# Refining a minibinder against an Oxalobacter terminase small subunit

The target was the terminase small subunit from Oxalobacter, possibly a single domain of it: MNELTQKQENFCLAYIETGNASEAYRKAYNAAGSSEKSVWELASKMLDNPKVISRLEALREQAARRALLTLERHLEELATLRDEARAEGRYSAAIAAEIARGKAAGLYVEQSRTEGEIRMVWAGT

The starting design was a helical minibinder of 92 residues: GSKEAIKLIKFLAKSGYKDLEQDLKDAKAKIKKTKNKEHKKRLKKLEKYIKNALKKLKKKMKKANDKDAAIKLLGLLFLSQDFVRGYRELVQ

Here is the predicted structure of the unmutated complex.
């Protein structure tokens, strides 16, 4: 699992940042003068490397963990507000908080079929 | 909250799976239309990746019944989306 070279690690970090394997390779290997075709081939081989893929998976799991915690926190905060409003007899506010919980859960679904121009957006902390 | 969050993640994965299925169809169609041999080679690599990603996502969606499994599923979805995004210049 470990045993990536520093340049391989730098490739993984750059890949997550740029979303472009050739650009990530140029950054990690200081290959600015290399032909686009040559860089593409080398970057493509990096993505065939199981150690590199495993590291990319680990990095994205970390991002997924943060996203789940953020979502859980938001849902809990809204549930608390709902329960507090209900206990105080403020039923309109309690209903609004429950609706907001549904909307908050939906705000993290940006790969929707409503339209392809909607970008995936995850609210960070 | 965790049960609701896990359900949402499974919904995201189902939605992302359908998007990747469309991406696969688009890549196959582009491969047929593309005359540039280098572009066609890159599109075939994308096609192979998407096929593998769909298989992995399908398996993980069946097993995503706790928080740790859901995190792994979401992480794989993020990575699959990154890969497709990284080839966008060649698919467009």

The site was mostly helical. Binder helix 1 lay against a nonpolar patch around target Leu71, Ala105 and Val109, helix 2 faced a more polar stretch from target Glu36 to Asp48, and helix 3 ran along target Arg60, Ala64 and Leu68.

All structures and binding effects here are computed predictions, not experimental findings. Each round made replacements in the working design, the best so far, and was judged against it.

## Round 1

In binder helix 3, Phe78 was changed to Pro and Leu79 to Ile. The phenylalanine had touched target Arg60, Ala64 and Trp122, and the leucine target Leu56, Glu57 and Arg60.

The modelled interaction got much weaker, and the pair was dropped. The binder could no longer be placed reliably. Proline lacks a backbone amide hydrogen and probably disrupted the helix, although its effect was not separated from that of isoleucine.

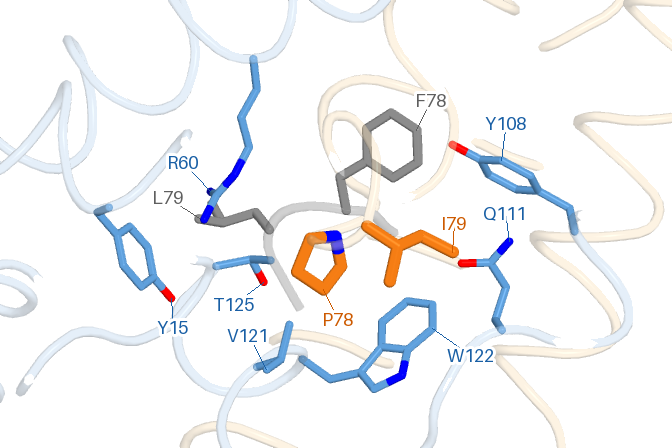
Binder Phe78 to Pro and Leu79 to Ile, with old side chains gray, new ones orange, and target residues including Tyr15, Arg60 and Trp122 blue. Each close-up shows one of several predicted models, with close polar atoms joined by dashes; only those that persist from model to model count as bonds in the text.

## Round 2

Binder Arg42, in helix 2, became Lys, and Gly75, in helix 3, became Ala. Arg42 had formed a salt bridge with target Glu36 and leaned on Trp40, while Gly75 had only grazed target Arg60, Glu61 and Ala64.

Together they were predicted to weaken binding, and neither was kept. Lys42 touched target Trp40 and Ser44 without the salt bridge, and Ala75 met target Glu61. Either the altered helix 2 contacts or crowding by the new methyl group could have been responsible.

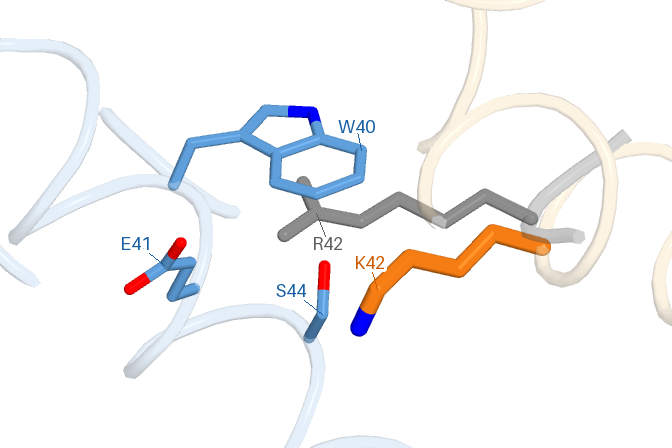
Binder Arg42 to Lys near target Trp40, Glu41 and Ser44, with the old binder overlaid on the new pose.

## Round 3

This round changed binder Asp19 to Leu and Arg42 to Ala. Asp19, in helix 1, had no lasting target contact, whereas Arg42 had engaged target Glu36 and Trp40.

Predicted binding was about the same, so the starting design remained. Leu19 reached target Ile118, Ala42 had no stable partner, and binder His39 now met target Trp40. Arg42 may have been dispensable, or the new contacts may have offset its loss.

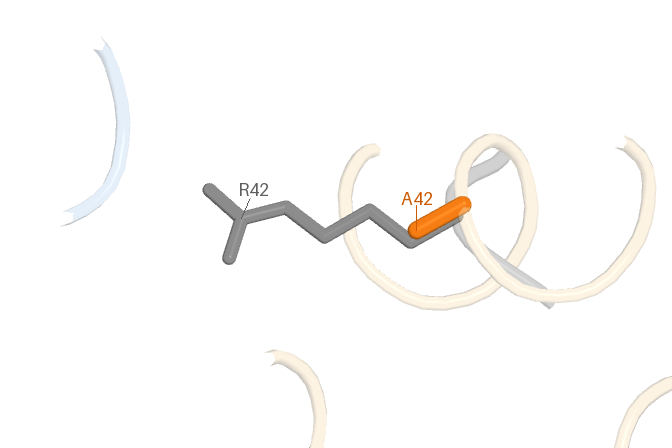
Binder Arg42 to Ala, with the old binder overlaid on the new pose and no target residue close enough to draw.

## Round 4

Binder Phe11, which had rested against target Val109 from helix 1, was changed to Asn.

The replacement was predicted to improve binding and entered the working design. Asn11 made no persistent target contact, but binder Leu8 gained one with target Leu75. Removing the bulky ring perhaps let helix 1 settle more comfortably, a reminder that a contact need not be a favorable one.

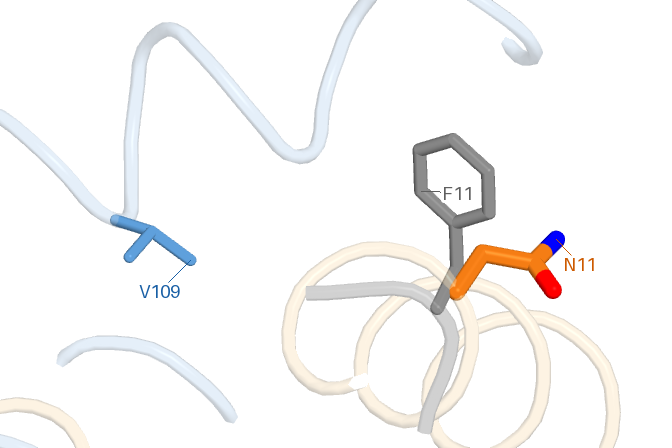
Binder Phe11 to Asn beside target Val109.

## Round 5

In helix 3, binder Asp82 became His. The aspartate had formed a salt bridge with target Arg60.

This was expected to reduce affinity, so Asp82 stayed. His82 lay against target Tyr15, Ile16 and Gly19 and hydrogen-bonded to their backbones. Those contacts apparently could not make up for exchanging a negative charge beside the arginine for a mostly neutral ring.

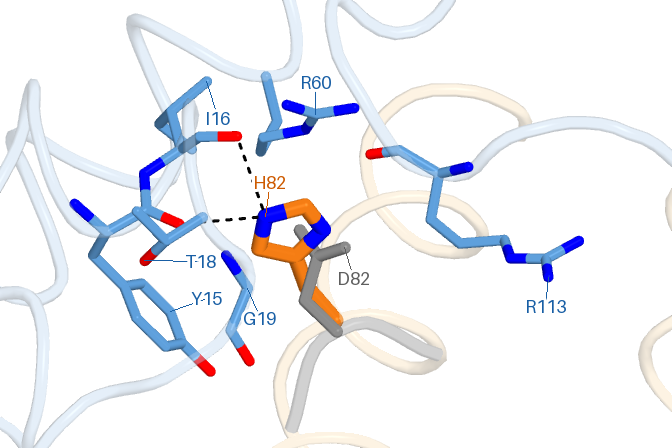
Binder Asp82 to His among target Tyr15, Ile16, Gly19 and Arg60.

## Round 6

Binder Glu4, in helix 1, was changed to Leu. It had touched target Leu75 and formed a salt bridge with Arg101, while lying near the similarly charged target Glu98.

The modelled interaction got weaker, and the replacement was discarded. Leu4 retained only the contact with target Leu75, the binder shifted, and its Arg42 parted from target Glu36. Attraction to target Arg101 probably outweighed any repulsion from Glu98.

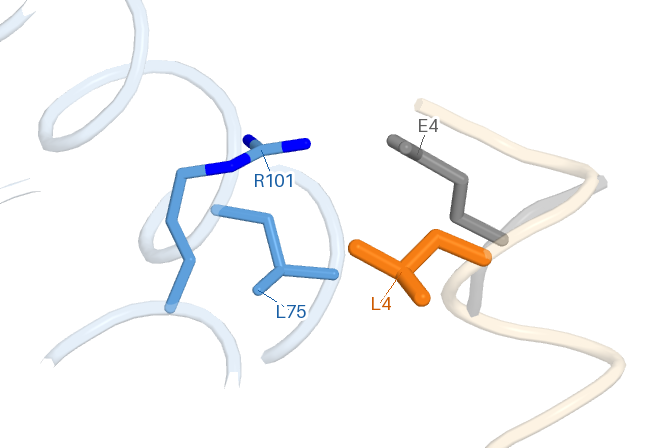
Binder Glu4 to Leu beside target Leu75 and Arg101.

## Round 7

Next came binder Leu8 to Phe, at a helix 1 position nestled against target Leu71, Leu75 and Ala105.

Phenylalanine was predicted to impair binding and was not adopted. The ring kept target Leu71 and Ala105 but traded Leu75 for Val109, and the salt bridge from binder Arg42 to target Glu36 disappeared. The patch may have been too tight for an aromatic side chain.

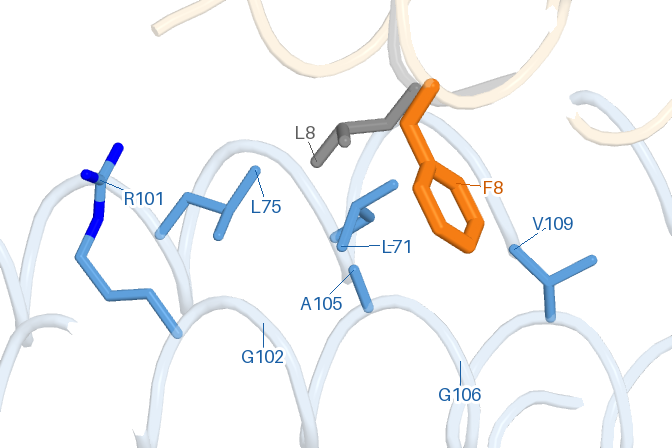
Binder Leu8 to Phe among target Leu71, Leu75, Ala105 and Val109.

## Round 8

Binder Glu4 became Arg, and Leu74, in helix 3, became Lys. Glu4 had paired with target Arg101 and touched Leu75, while Leu74 had contacted target Ala64 and Val109.

The combination was predicted to be very harmful and was rejected. Arg4 put positive charge beside target Arg101, while Lys74 kept target Ala64 and hydrogen-bonded to Tyr108 and Ser112. The binder moved, and its Ala5 and Leu8 lost target Leu71. Charge repulsion and a lysine in nonpolar surroundings were both plausible causes.

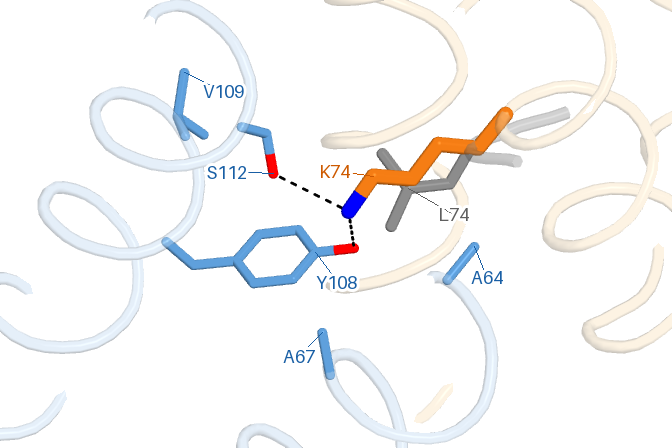
Binder Leu74 to Lys with target Ala64, Tyr108, Val109 and Ser112.

## Round 9

Binder Leu79, lying against target Leu56, Glu57 and Arg60, was changed to Met.

Predicted binding weakened, so leucine remained. Met79 kept those neighbors and added target Ile53, but the pose shifted, separating binder Leu8 from target Leu75 and binder Arg42 from target Glu36. Accommodating the longer chain seemed to cost fit elsewhere.

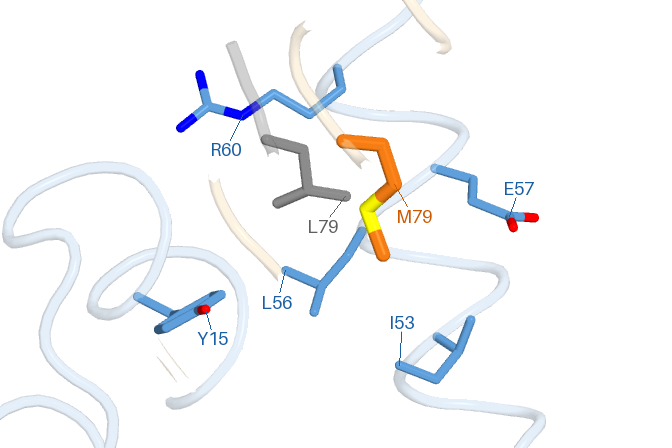
Binder Leu79 to Met near target Ile53, Leu56, Glu57 and Arg60.

## Round 10

This round combined binder Glu4 to Gln with Leu8 to Trp. Glu4 had engaged target Arg101 and Leu75, and Leu8 had touched target Leu71, Leu75 and Ala105.

The pair was expected to reduce affinity and was set aside. In a shifted pose, Gln4 hydrogen-bonded to target Arg101, and Trp8 exchanged target Leu75 for Val109. The result fitted the earlier suggestions that position 4 benefited from negative charge and position 8 disfavored large rings.

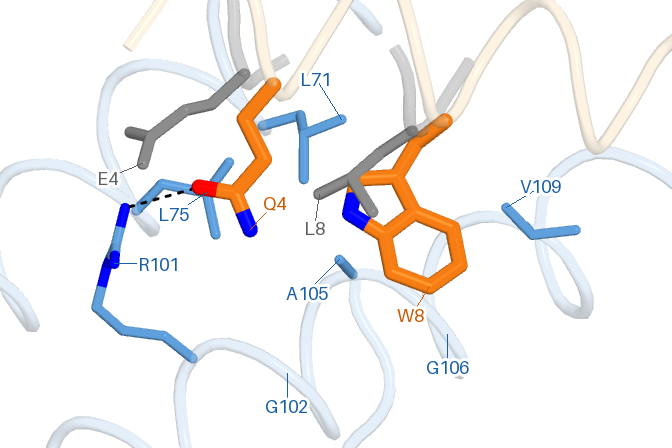
Binder Leu8 to Trp and Glu4 to Gln with target Leu71, Leu75, Arg101 and Val109.

## Round 11

Binder Ile71, in helix 3, became Leu. It had sat against target Glu61, Ala64, Arg65 and Leu68.

The modelled interaction got much weaker, and isoleucine was retained. Leu71 lost target Glu61, and farther away binder Ala5, Leu8 and Phe78 lost target Leu71, Leu75 and Ala63, respectively. Isoleucine branches closer to the backbone than leucine does, and that shape may have helped seat helices 1 and 3.

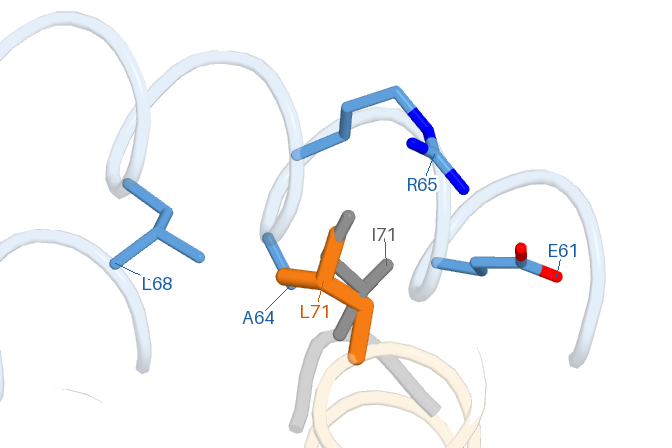
Binder Ile71 to Leu against target Glu61, Ala64, Arg65 and Leu68.

## Round 12

Binder Asp19 was changed to Glu, and Tyr49, in helix 2, to Arg. Neither original residue had touched the target consistently.

These replacements were predicted to strengthen binding, and both joined Asn11 in the working design. Arg49 formed a salt bridge with target Asp48, hydrogen-bonded to the backbone of Ser44 and lay against Leu47. Glu19 found no regular partner, making the long, positive arginine the likelier contributor, although it was not tested alone.

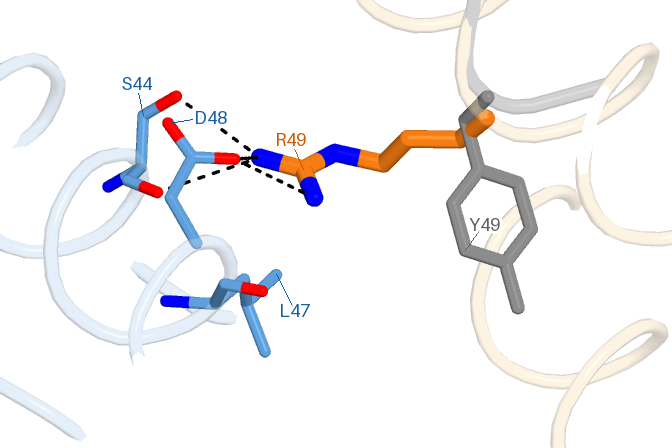
Binder Tyr49 to Arg beside target Ser44, Leu47 and Asp48.

## Round 13

In binder helix 2, Lys45 became Arg and Arg49 became Phe. Both had formed salt bridges with target Asp48, and Arg49 had also contacted target Ser44 and Leu47.

The pair was predicted to impair binding severely and was abandoned. Arg45 kept its bridge and hydrogen-bonded to target Ser44, but Phe49 held no stable contact. Binder Lys41 and Arg42 also lost their bridges to target Glu41 and Glu36. Losing Arg49 was a plausible cause, though Arg45 could have contributed.

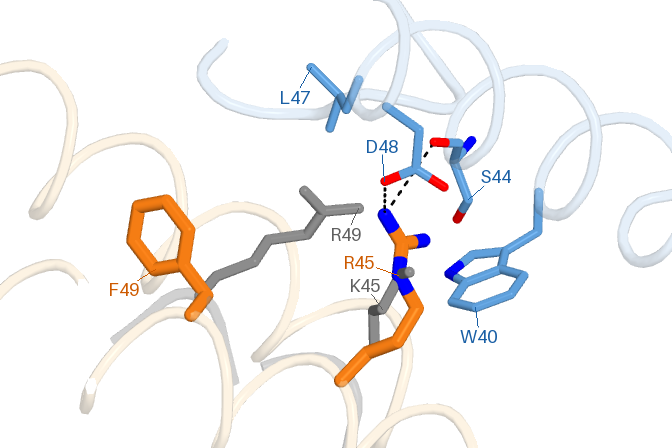
Binder Lys45 to Arg and Arg49 to Phe with target Trp40, Ser44, Leu47 and Asp48.

## Round 14

Binder Leu8 and Glu38 were each changed to Val. Leu8 had touched target Leu75 and Ala105, while Glu38, in helix 2, had rested on target Lys37 near the negative Glu41.

Expected affinity hardly moved, and the working design stood. Val8 contacted target Leu71 and Ala105, and Val38 had no lasting partner. A smaller aliphatic residue seemed tolerable at position 8, unless relief of repulsion at position 38 masked a cost.

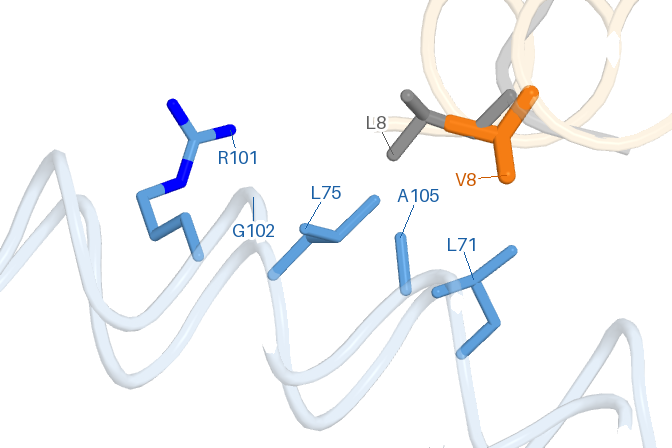
Binder Leu8 to Val near target Leu71, Leu75 and Ala105.

## Round 15

Binder Lys14, a helix 1 residue without a regular target partner, became Ala.

The replacement was predicted to be harmless but offered no clear gain and was not carried forward. Ala14 also stayed off the target, which probably explained the result despite small contact changes elsewhere.

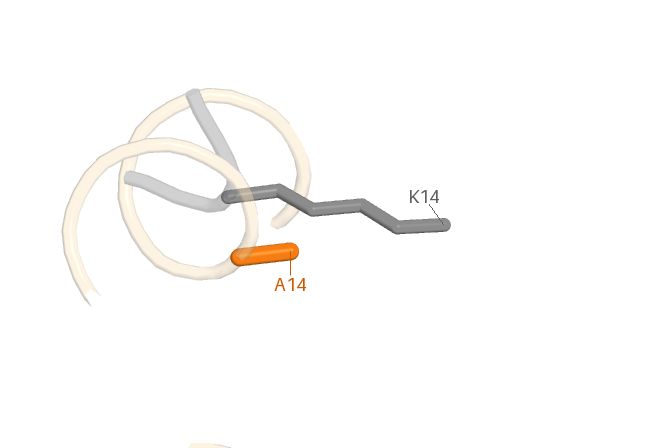
Binder Lys14 to Ala, with no target residue near enough to show.

## Round 16

Binder Ile71, still seated against target Glu61, Ala64, Arg65 and Leu68, was changed to Trp.

Tryptophan was predicted to weaken binding and was not kept. It reached target Leu69 but gave up Glu61 and Ala64, while binder Leu8, Leu74 and Phe78 each lost some nonpolar contact. As with leucine, a different shape here appeared to disturb the wider interface.

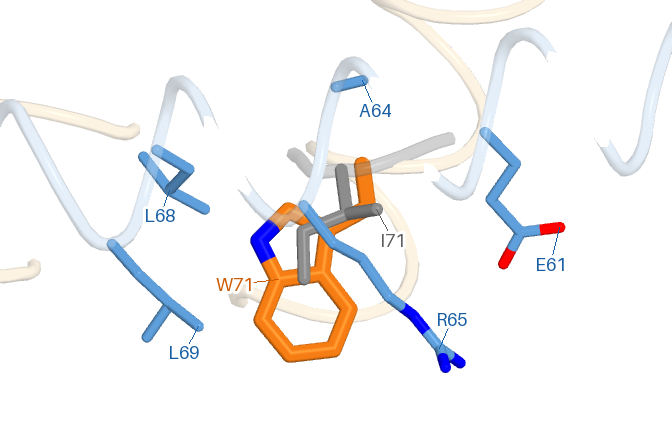
Binder Ile71 to Trp with target Glu61, Ala64, Arg65, Leu68 and Leu69.

## The final design and what the target wants

The best design came from round 12 and carried Phe11 to Asn, Asp19 to Glu and Tyr49 to Arg: GSKEAIKLIKNLAKSGYKELEQDLKDAKAKIKKTKNKEHKKRLKKLEKRIKNALKKLKKKMKKANDKDAAIKLLGLLFLSQDFVRGYRELVQ

Its interface was modelled with confidence, and its predicted binding was much stronger than that of the starting design.

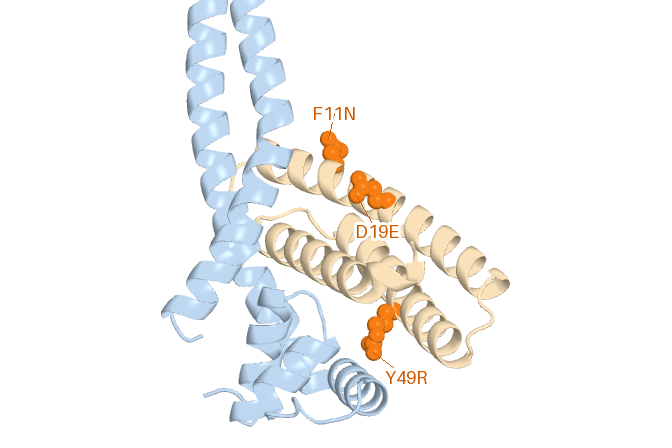
The final complex, with the target pale blue, the binder pale orange and side chains that differ from the start as orange spheres.

The predictions favored a closely fitted nonpolar core. Binder position 71 did best as Ile, against target Ala64 and Leu68. Position 8 suited Leu, or possibly Val, near target Ala105, and position 79 preferred Leu to Met. Binder Leu74 and Phe78 also seemed worth preserving, though each was replaced only alongside another residue. At binder position 11, the smaller, polar Asn was favored over Phe.

Around that core, the predictions favored complementary charges: binder Glu4 opposite target Arg101, binder Asp82 opposite target Arg60, and probably binder Arg49 opposite target Asp48. Binder positions 14, 38 and perhaps 42 looked more forgiving.

The modelled results argued against aromatic rings at binder position 8, reshaping position 71 and removing the acids at 4 or 82. With less certainty, they also disfavored proline within helix 3, lysine at 74 and phenylalanine at 49.